Mutations in an antibody Fv modelled against a streptococcal HTH LytTR-type domain-containing protein

Target sequence (possibly one domain of the protein): METRYIFDDKVAPGVMEIHLNPKHQSVEVFLEKEIFFLNIRDILFIEINNRKTYVHTNDKVYKSHLLLRDFKEILPDYFQQIGKSQIANSLEISAINKSFSSTPKISFRHSSKTTWVSRKYYKELLMKKRSLL

Starting Fv, heavy and light variable domains: VH: EVQLVESGAEVKKPGSSVKVSCKASGGTFRNYIYTWVRQAPGQGLEWVGGFGPIEGVSNYAQKFQGRVTITADESTSTAYMELTSLTSEDTAVYYCARADWYLDIMFDPWGQGTLVTVSS VL: DIQLTQSPSSLSASVGDRVTITCQASQDDDDGLNWYQQKPGKAPNLLIYDSDTLQTGVPSRFRGSGSGTDFTFTISSLQPEDIATYYCQQYGDSSYTFGQGTRLEIK

Backbone model:
């Protein structure tokens, strides 16, 4: 027996309607030969480096086959682009270090990890953090 | 509407100093970074340095370190650039310009410029 | 020392022509590049920031593009009021660098 899932408000006659949340709660990632289904709340930031996608959590770095644009599509709005090749979980950001003409640096709540924010994305990131208060 | 109005032209002798003012009108003065860009006659644009009232921090181009001081007076909404030990190579139009404190990658608006002429 | 090289240094074009100016950076950085217009006897005026974003009030005939070290500024249909010198500008940690400028004349 197979259950069909419908992501549209329109339903054909005789079809059971099940409304699914279009946003993912977890993403498939890899560490060596192991596959993990990582809860998106555990993600600190995602970066592309040497054409490879890396997904950072508090203490680990996973690989993903998804592209940055795929993550933009499936992740909630509180994930903010912070560079051409980086997305950060704004809920996990604990501090933003910025001075005049310098490159901003962000810290995360439960990790010693940091990453840089492109100066052009800094204003949008700061405004997003303020909206979440 | 924000406008930046600079002080008048100056003629200086080599070895002296010049202080150029930039009065801002409109907007909240401390929310911006006030910067200076100069242009020698027939030449291109050269960043000198800037000052941010919120942090009270200044940054100067390496070429001008030790000779330039940029300050601001919030009570008069005026920024100042002082350049010391002048030579004939410092003859230029000095533009003040503004950057948003949150987006400091570009300058808008600009003042009308102050011509500083250094000659004996 | 970050350097920006604009090409050409000067050009003449007719009203209605497509005009292209290039800017090459000596270093690739993760950030974009800005474009300014300076009309004779006037202060510079920001046209484009972050490589391709038009500043408010700038006509749509102006366009920017590029990434890495190679950037392009285009005027799709040259107008008489576009007589100016055009500068590219890049930013780094505690620095701002301008190209040498491109003088545009109309014939």
């Amino acid at each position: 027996m197979e259950t069909r899932y419908i992501f549209d408000d329109k339903v054909a006659p005789g079809v059971m309607e099940i409304h699914l949340n279009p946003k993912h709660q977890s993403v498939e990632v890899f560490l060596e030969k192991e596959i993990f289904f990582l809860n998106i709340r555990d993600i600190l930031f995602i970066e592309i480096n040497n054409r490879k996608t890396y997904v950072h959590t508090n203490d680990k770095v996973y690989k993903s086959h998804l592209l940055l644009r795929d993550f933009k599509e499936i992740l909630p709005d509180y994930f903010q682009q912070i560079g051409k090749s980086q997305i950060a979980n704004s809920l996990e950001i604990s501090a933003i270090n910025k001075s005049f003409s310098s490159t901003p640096k962000i810290s995360f709540r439960h990790s010693s990890k940091t990453t840089w924010v492109s100066r052009k994305y800094y204003k949008e990131l700061l405004m997003k953090k303020r909206s979440l208060l | 509407e924000v406008q930046l109005v600079e002080s008048g032209a100056e003629v200086k002798k080599p070895g002296s100093s010049v202080k150029v003012s930039c009065k801002a009108s409109g907007g909240t003065f401390r929310n911006y970074i006030y910067t200076w860009v100069r242009q020698a006659p027939g030449q291109g644009l050269e960043w000198v340095g800037g000052f941010g009232p919120i942090e009270g921090v200044s940054n100067y181009a390496q070429k001008f370190q030790g000779r330039v001081t940029i300050t601001a007076d919030e009570s008069t909404s005026t920024a100042y650039m002082e350049l010391t030990s002048l030579t004939s190579e410092d003859t230029a139009v000095y533009y003040c310009a503004r950057a948003d404190w949150y987006l400091d990658i570009m300058f808008d608006p600009w003042g009308q410029g102050t011509l500083v002429t250094v000659s004996s | 020392d970050i350097q920006l090289t604009q090409s050409p240094s000067s050009l003449s074009a007719s009203v209605g022509d497509r005009v292209t100016i290039t800017c090459q950076a000596s270093q690739d950085d993760d950030d974009g590049l800005n474009w300014y217009q300076q009309k004779p006897g006037k202060a510079p005026n920001l046209l484009i920031y972050d490589s391709d974003t038009l500043q408010t009030g700038v006509p749509s005939r102006f366009r920017g593009s590029g990434s890495g070290t190679d950037f392009t500024f285009t005027i799709s249909s040259l107008q008489p009021e576009d007589i100016a010198t055009y500068y590219c500008q890049q930013y780094g940690d505690s620095s701002y660098t301008f190209g040498q400028g491109t003088r545009l004349e109309i014939k």

The site included a target loop, Lys98 to Ser101, and a basic helix bearing Arg119, Lys120, Lys123 and Arg130. Initially, heavy Ile33, Trp47 and Asn59 lay against target Phe100, while heavy CDR3 and light CDR3 converged on target Arg119. All structures and binding effects were computed and would need experimental confirmation.

Numbering is sequential along each chain. Antibody residues are marked heavy or light, and unmarked residues belong to the target. Each mutant was compared with the parent sequence, the best design up to that point.

Heavy Tyr102 to Leu with light Asp93 to Leu made no appreciable difference to predicted binding. In heavy CDR3, the tyrosine had rested on Lys123, Leu126 and Arg130, hydrogen bonding to the last, whereas leucine reached only Leu126. Light position 93 lost its marginal contact. New contacts from light Asp31 to Arg119 and Lys120 may have compensated. Neither mutation was kept.

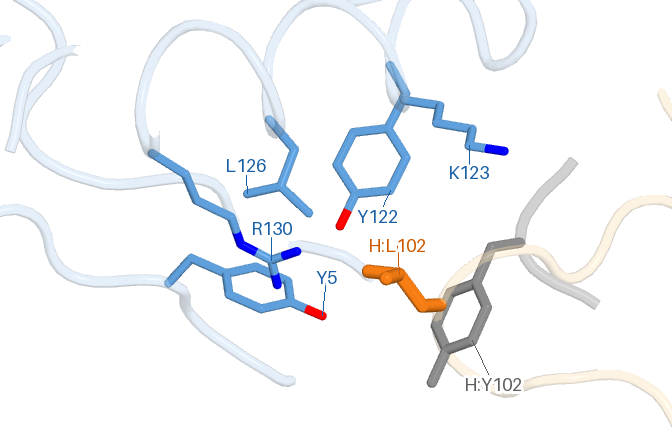
Heavy Tyr102 to Leu near target Lys123, Leu126 and Arg130, with the old side chain gray, the new one orange and target residues blue. The close-ups each come from a single predicted structure, whose polar contacts are dashed; the text follows the consensus of the predictions, so the two can differ.

The mutant combining heavy Glu55 to Asp and light Asp31 to Ser was expected to bind more tightly, and became the parent sequence. The shorter CDR2 acid released Ser99 but kept its hydrogen bond to the Phe100 backbone, while light Ser31 gave up only glancing contacts. Heavy Val57 settled against Phe100 and heavy Trp101 against Lys98 and Ser99, although heavy Tyr102 lost Arg130. A closer fit around the loop may explain the gain, which could not be assigned to either mutation.

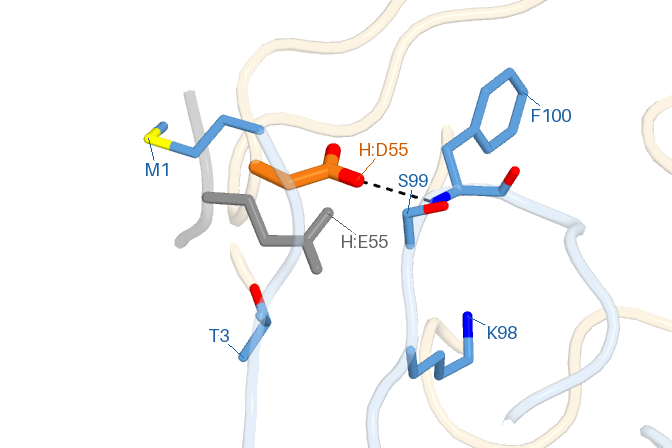
Heavy Glu55 to Asp beside target Lys98, Ser99 and Phe100.

Light Asp30 to Arg with light Ser94 to Asn gave a weaker predicted binder and was discarded. The aspartate in CDR1 had lain against Lys84, and the serine in CDR3 had shared a backbone hydrogen bond with Ser101. The mutant could not be placed reliably, so repulsion between arginine and Lys84 remained conjecture.

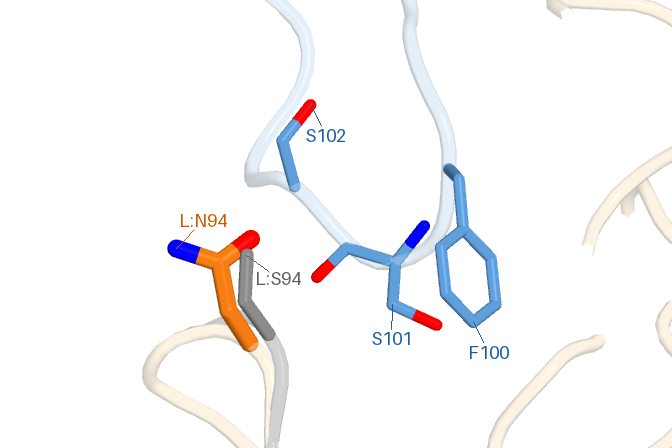
Light Ser94 to Asn near target Phe100, Ser101 and Ser102, with the mutant laid onto the earlier pose.

After light Asp93 to Leu and light Tyr96 to Val, predicted affinity worsened, and the pair was dropped. The aspartate had been peripheral, but the tyrosine had hydrogen bonded to Ser101 and Arg119, which a valine side chain cannot do. With no dependable pose, this was a likely cause rather than a demonstrated one.

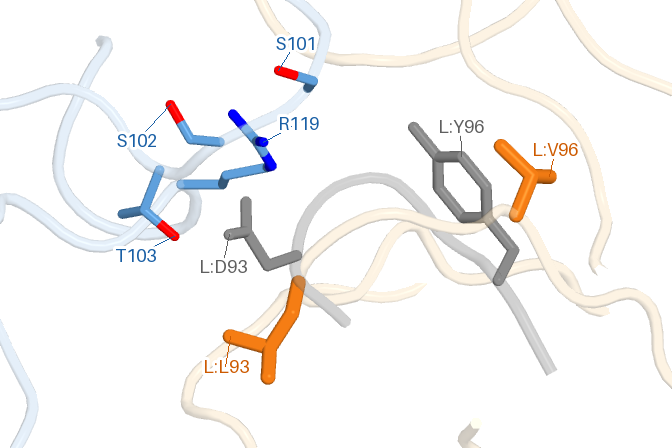
Light Asp93 to Leu and Tyr96 to Val near target Ser101, Thr103 and Arg119.

Heavy Tyr102 to Leu alone left predicted complex formation about the same and was not retained. Leucine preserved the packing on Lys123 and Leu126 and added Tyr122, suggesting that the aromatic ring was dispensable.

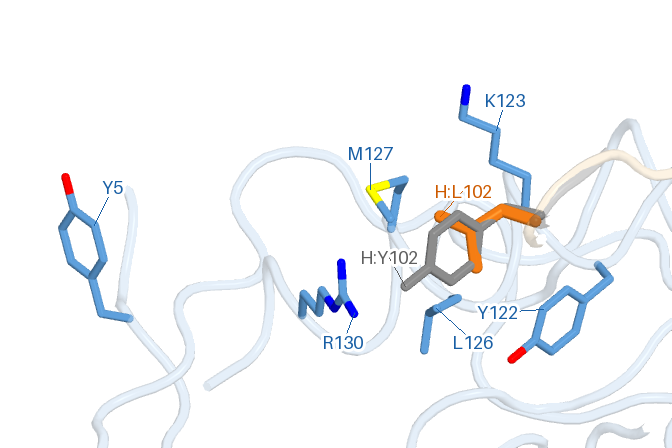
Heavy Tyr102 to Leu against target Tyr122, Lys123 and Leu126.

The mutant carrying heavy Tyr102 to Arg and heavy Asp104 to Tyr was expected to bind far less tightly and was set aside. The aspartate had formed salt bridges with Lys98 and Arg119, linking loop and helix, and had hydrogen bonded to the Ser101 backbone. Removing it while adding positive charge near Lys123 plausibly spoiled the charge match, but no reliable pose emerged and the effects were not separated.

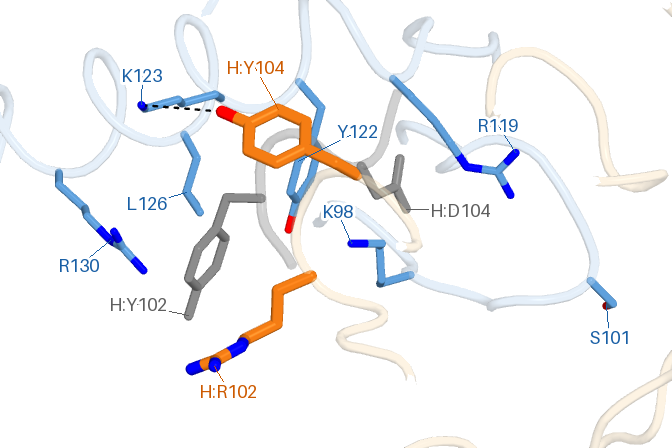
Heavy Asp104 to Tyr and Tyr102 to Arg near target Lys98, Arg119, Lys123 and Arg130.

Heavy Ile54 to Ala with light Asp30 to Tyr yielded a weaker binder in the model and was not kept. Heavy position 54 had no lasting target contact in either form, and tyrosine lost the contact that light Asp30 had made with Lys84. Together with the earlier arginine mutant, this hinted that an acid suited the position, although both included another mutation.

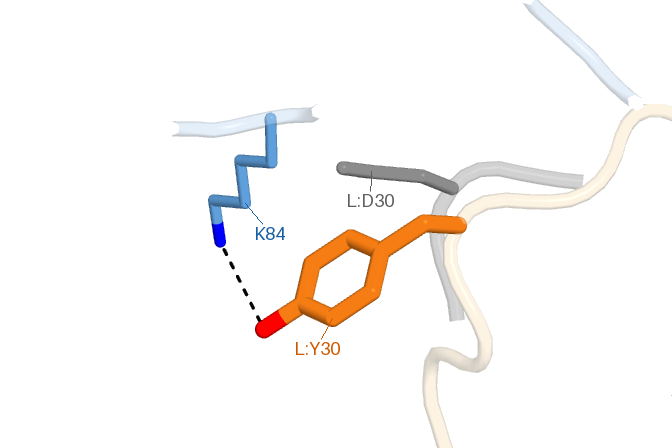
Light Asp30 to Tyr near target Lys84, with the old binder laid onto the new pose.

With light Ser51 to Asp, predicted affinity improved, and the mutation was carried forward. The serine in CDR2 had made no persistent contact, while the aspartate just grazed Lys120. Light Tyr96 also regained packing on Ser101. So little direct contact suggested longer-range attraction to the basic helix.

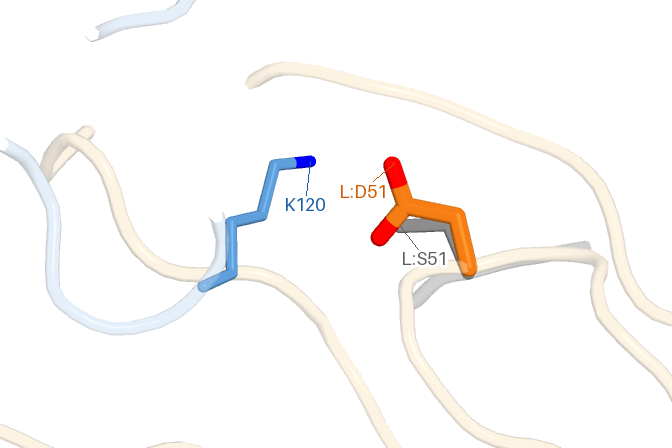
Light Ser51 to Asp beside target Lys120.

Heavy Tyr102 to Glu produced a predicted gain in binding and entered the parent sequence. Glutamate maintained the packing on Tyr122, Lys123 and Leu126 and added a salt bridge with Arg130. Because leucine had offered similar packing without benefit, the charge probably mattered, apparently outweighing hydrogen bonds lost elsewhere to the Phe100 and Ser101 backbone.

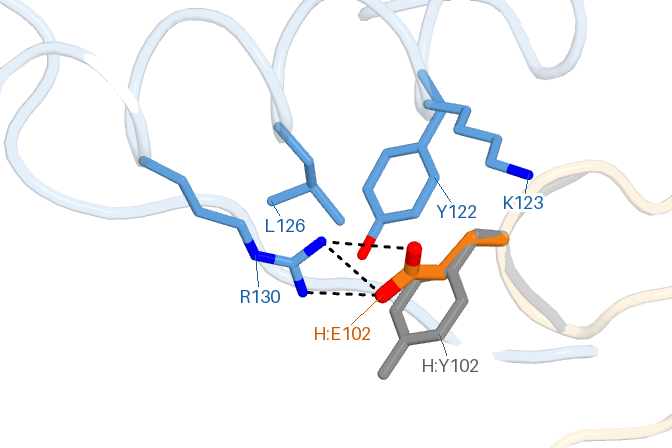
Heavy Tyr102 to Glu among target Tyr122, Lys123, Leu126 and Arg130.

The light Tyr91 to Leu mutant was expected to bind far more weakly and was rejected. Leucine kept the backbone hydrogen bond to Arg119 but lost the ring's packing on Arg119 and Lys120. Heavy Asp100 and Glu102 also parted from Lys123, and the heavy Asp104 backbone from Arg119. A broad aromatic face seemed important for supporting these long basic side chains.

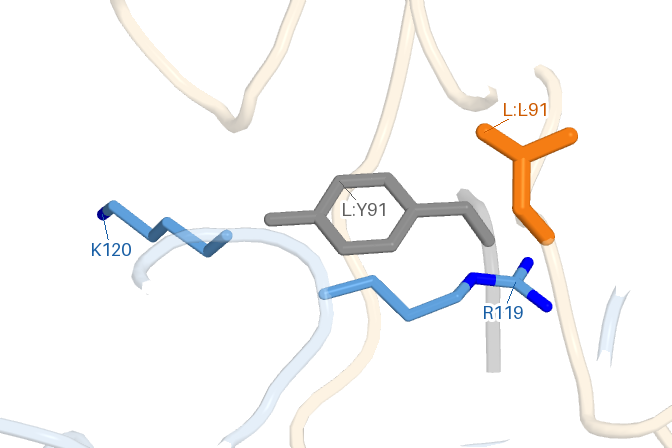
Light Tyr91 to Leu beside target Arg119 and Lys120.

Heavy Gly52 to Ala with heavy Leu103 to Asn gave a stronger predicted binder, and both were adopted. Alanine's methyl group packed against Phe100, which glycine had scarcely reached, while asparagine lay against Lys123 as leucine had. The light Ser95 backbone gained a hydrogen bond to Arg119, although heavy Asp100 and Glu102 lost Lys123. Better enclosure of Phe100 or a more polar neighbor for Lys123 could each have contributed.

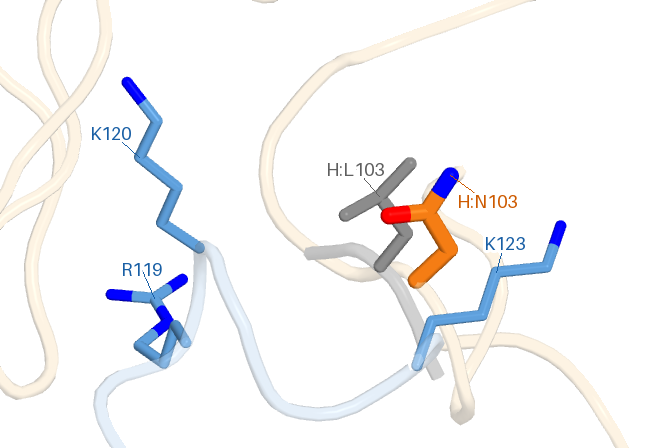
Heavy Leu103 to Asn near target Arg119, Lys120 and Lys123.

On changing light Gly32 to Asp, computed affinity fell, so glycine was retained. The new CDR1 side chain turned a faint contact with Lys120 into packing, but formed no salt bridge. Despite new contacts with Phe100 and Ser101, heavy Glu102 lost Leu126, and heavy Ile105 and the heavy Asp104 backbone lost Arg119. The added bulk may have displaced the helix.

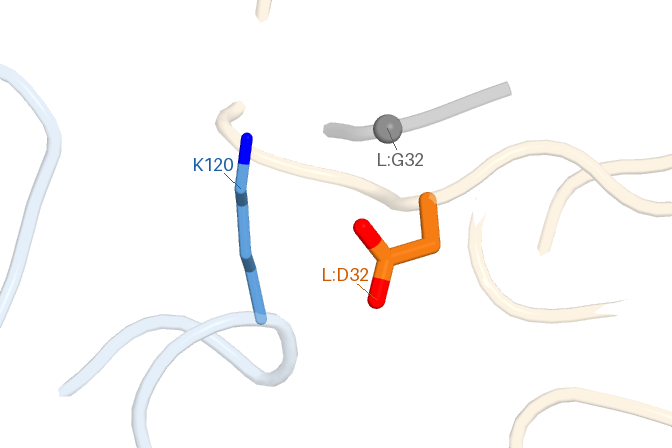
Light Gly32 to Asp beside target Lys120.

Heavy Ile105 to Ala with light Asp51 to Pro led to a predicted loss of binding and was not pursued. Alanine could not reproduce isoleucine's packing on Arg119, and proline removed the salt bridge that light Asp51 had by then formed with Lys120. Hydrogen bonds to Arg119 from the heavy Asp104 and light Ser95 backbones also disappeared. Either mutation could have been responsible.

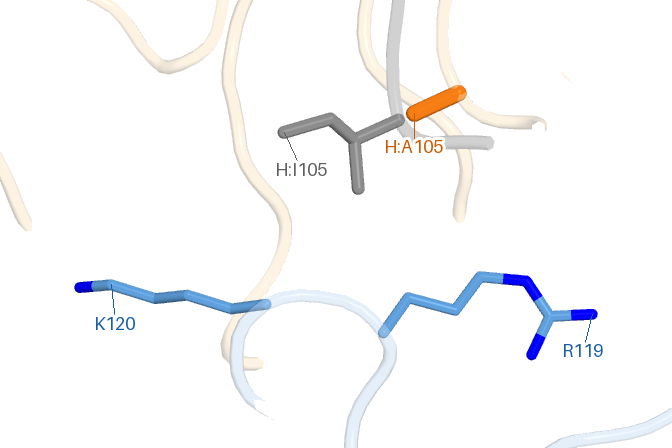
Heavy Ile105 to Ala near target Arg119 and Lys120.

The mutant with heavy Trp101 to Met and light Tyr96 to Arg was expected to bind far less tightly and was discarded. Methionine kept the backbone hydrogen bond to Lys98 but lost tryptophan's packing across Lys98, Ser99 and Phe100. Arginine replaced a ring that had packed against and hydrogen bonded to Arg119, bringing like charges together. Both changes probably hurt, though neither was tested alone.

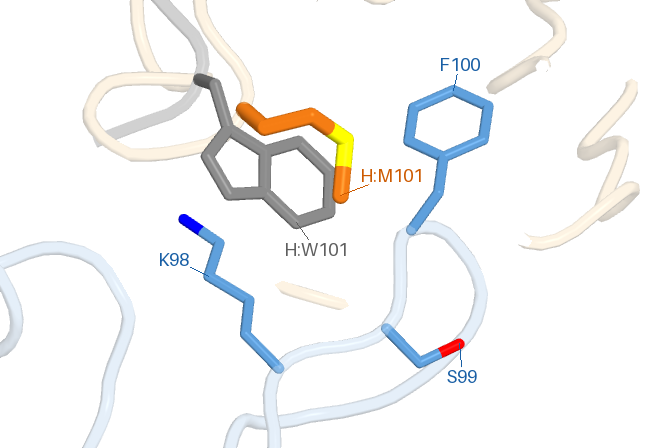
Heavy Trp101 to Met beside target Lys98, Ser99 and Phe100.

The best design combined heavy Ala52, Asp55, Glu102 and Asn103 with light Ser31 and Asp51. Its predicted binding was far better than at the start, and its interface was modelled with moderate confidence.

Final sequence: VH: EVQLVESGAEVKKPGSSVKVSCKASGGTFRNYIYTWVRQAPGQGLEWVGGFAPIDGVSNYAQKFQGRVTITADESTSTAYMELTSLTSEDTAVYYCARADWENDIMFDPWGQGTLVTVSS VL: DIQLTQSPSSLSASVGDRVTITCQASQDDDSGLNWYQQKPGKAPNLLIYDDDTLQTGVPSRFRGSGSGTDFTFTISSLQPEDIATYYCQQYGDSSYTFGQGTRLEIK

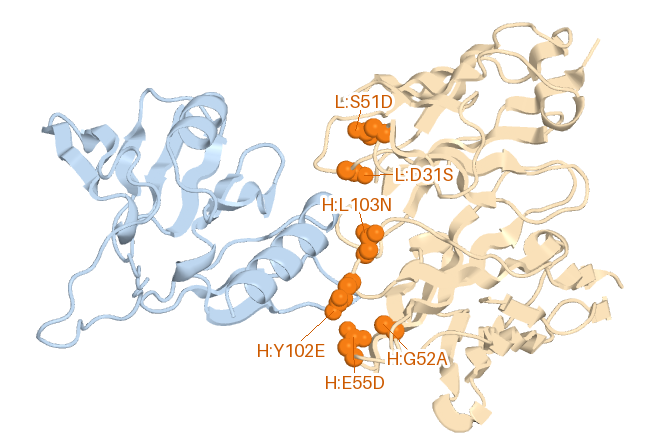
The final complex, with the target pale blue, the binder pale orange and side chains differing from the start as orange spheres.

Overall, the predictions favored acids placed to meet the target's basic residues: heavy Asp104 at Lys98 and Arg119, heavy Glu102 at Arg130, light Asp51 at Lys120 and, less certainly, light Asp30 near Lys84. They favored surrounding Arg119 with the rings of light Tyr91 and Tyr96 and the aliphatic heavy Ile105, and enclosing Phe100 with nonpolar groups from heavy Ile33, Ala52, Val57 and Trp101. Single mutations supported light Tyr91, light Asp51 and heavy Glu102 most directly. The predictions argued against introducing arginine opposite this basic surface, removing the aromatic rings around Arg119, or replacing light Gly32 with aspartate, which showed that a nearby lysine alone did not justify adding an acid.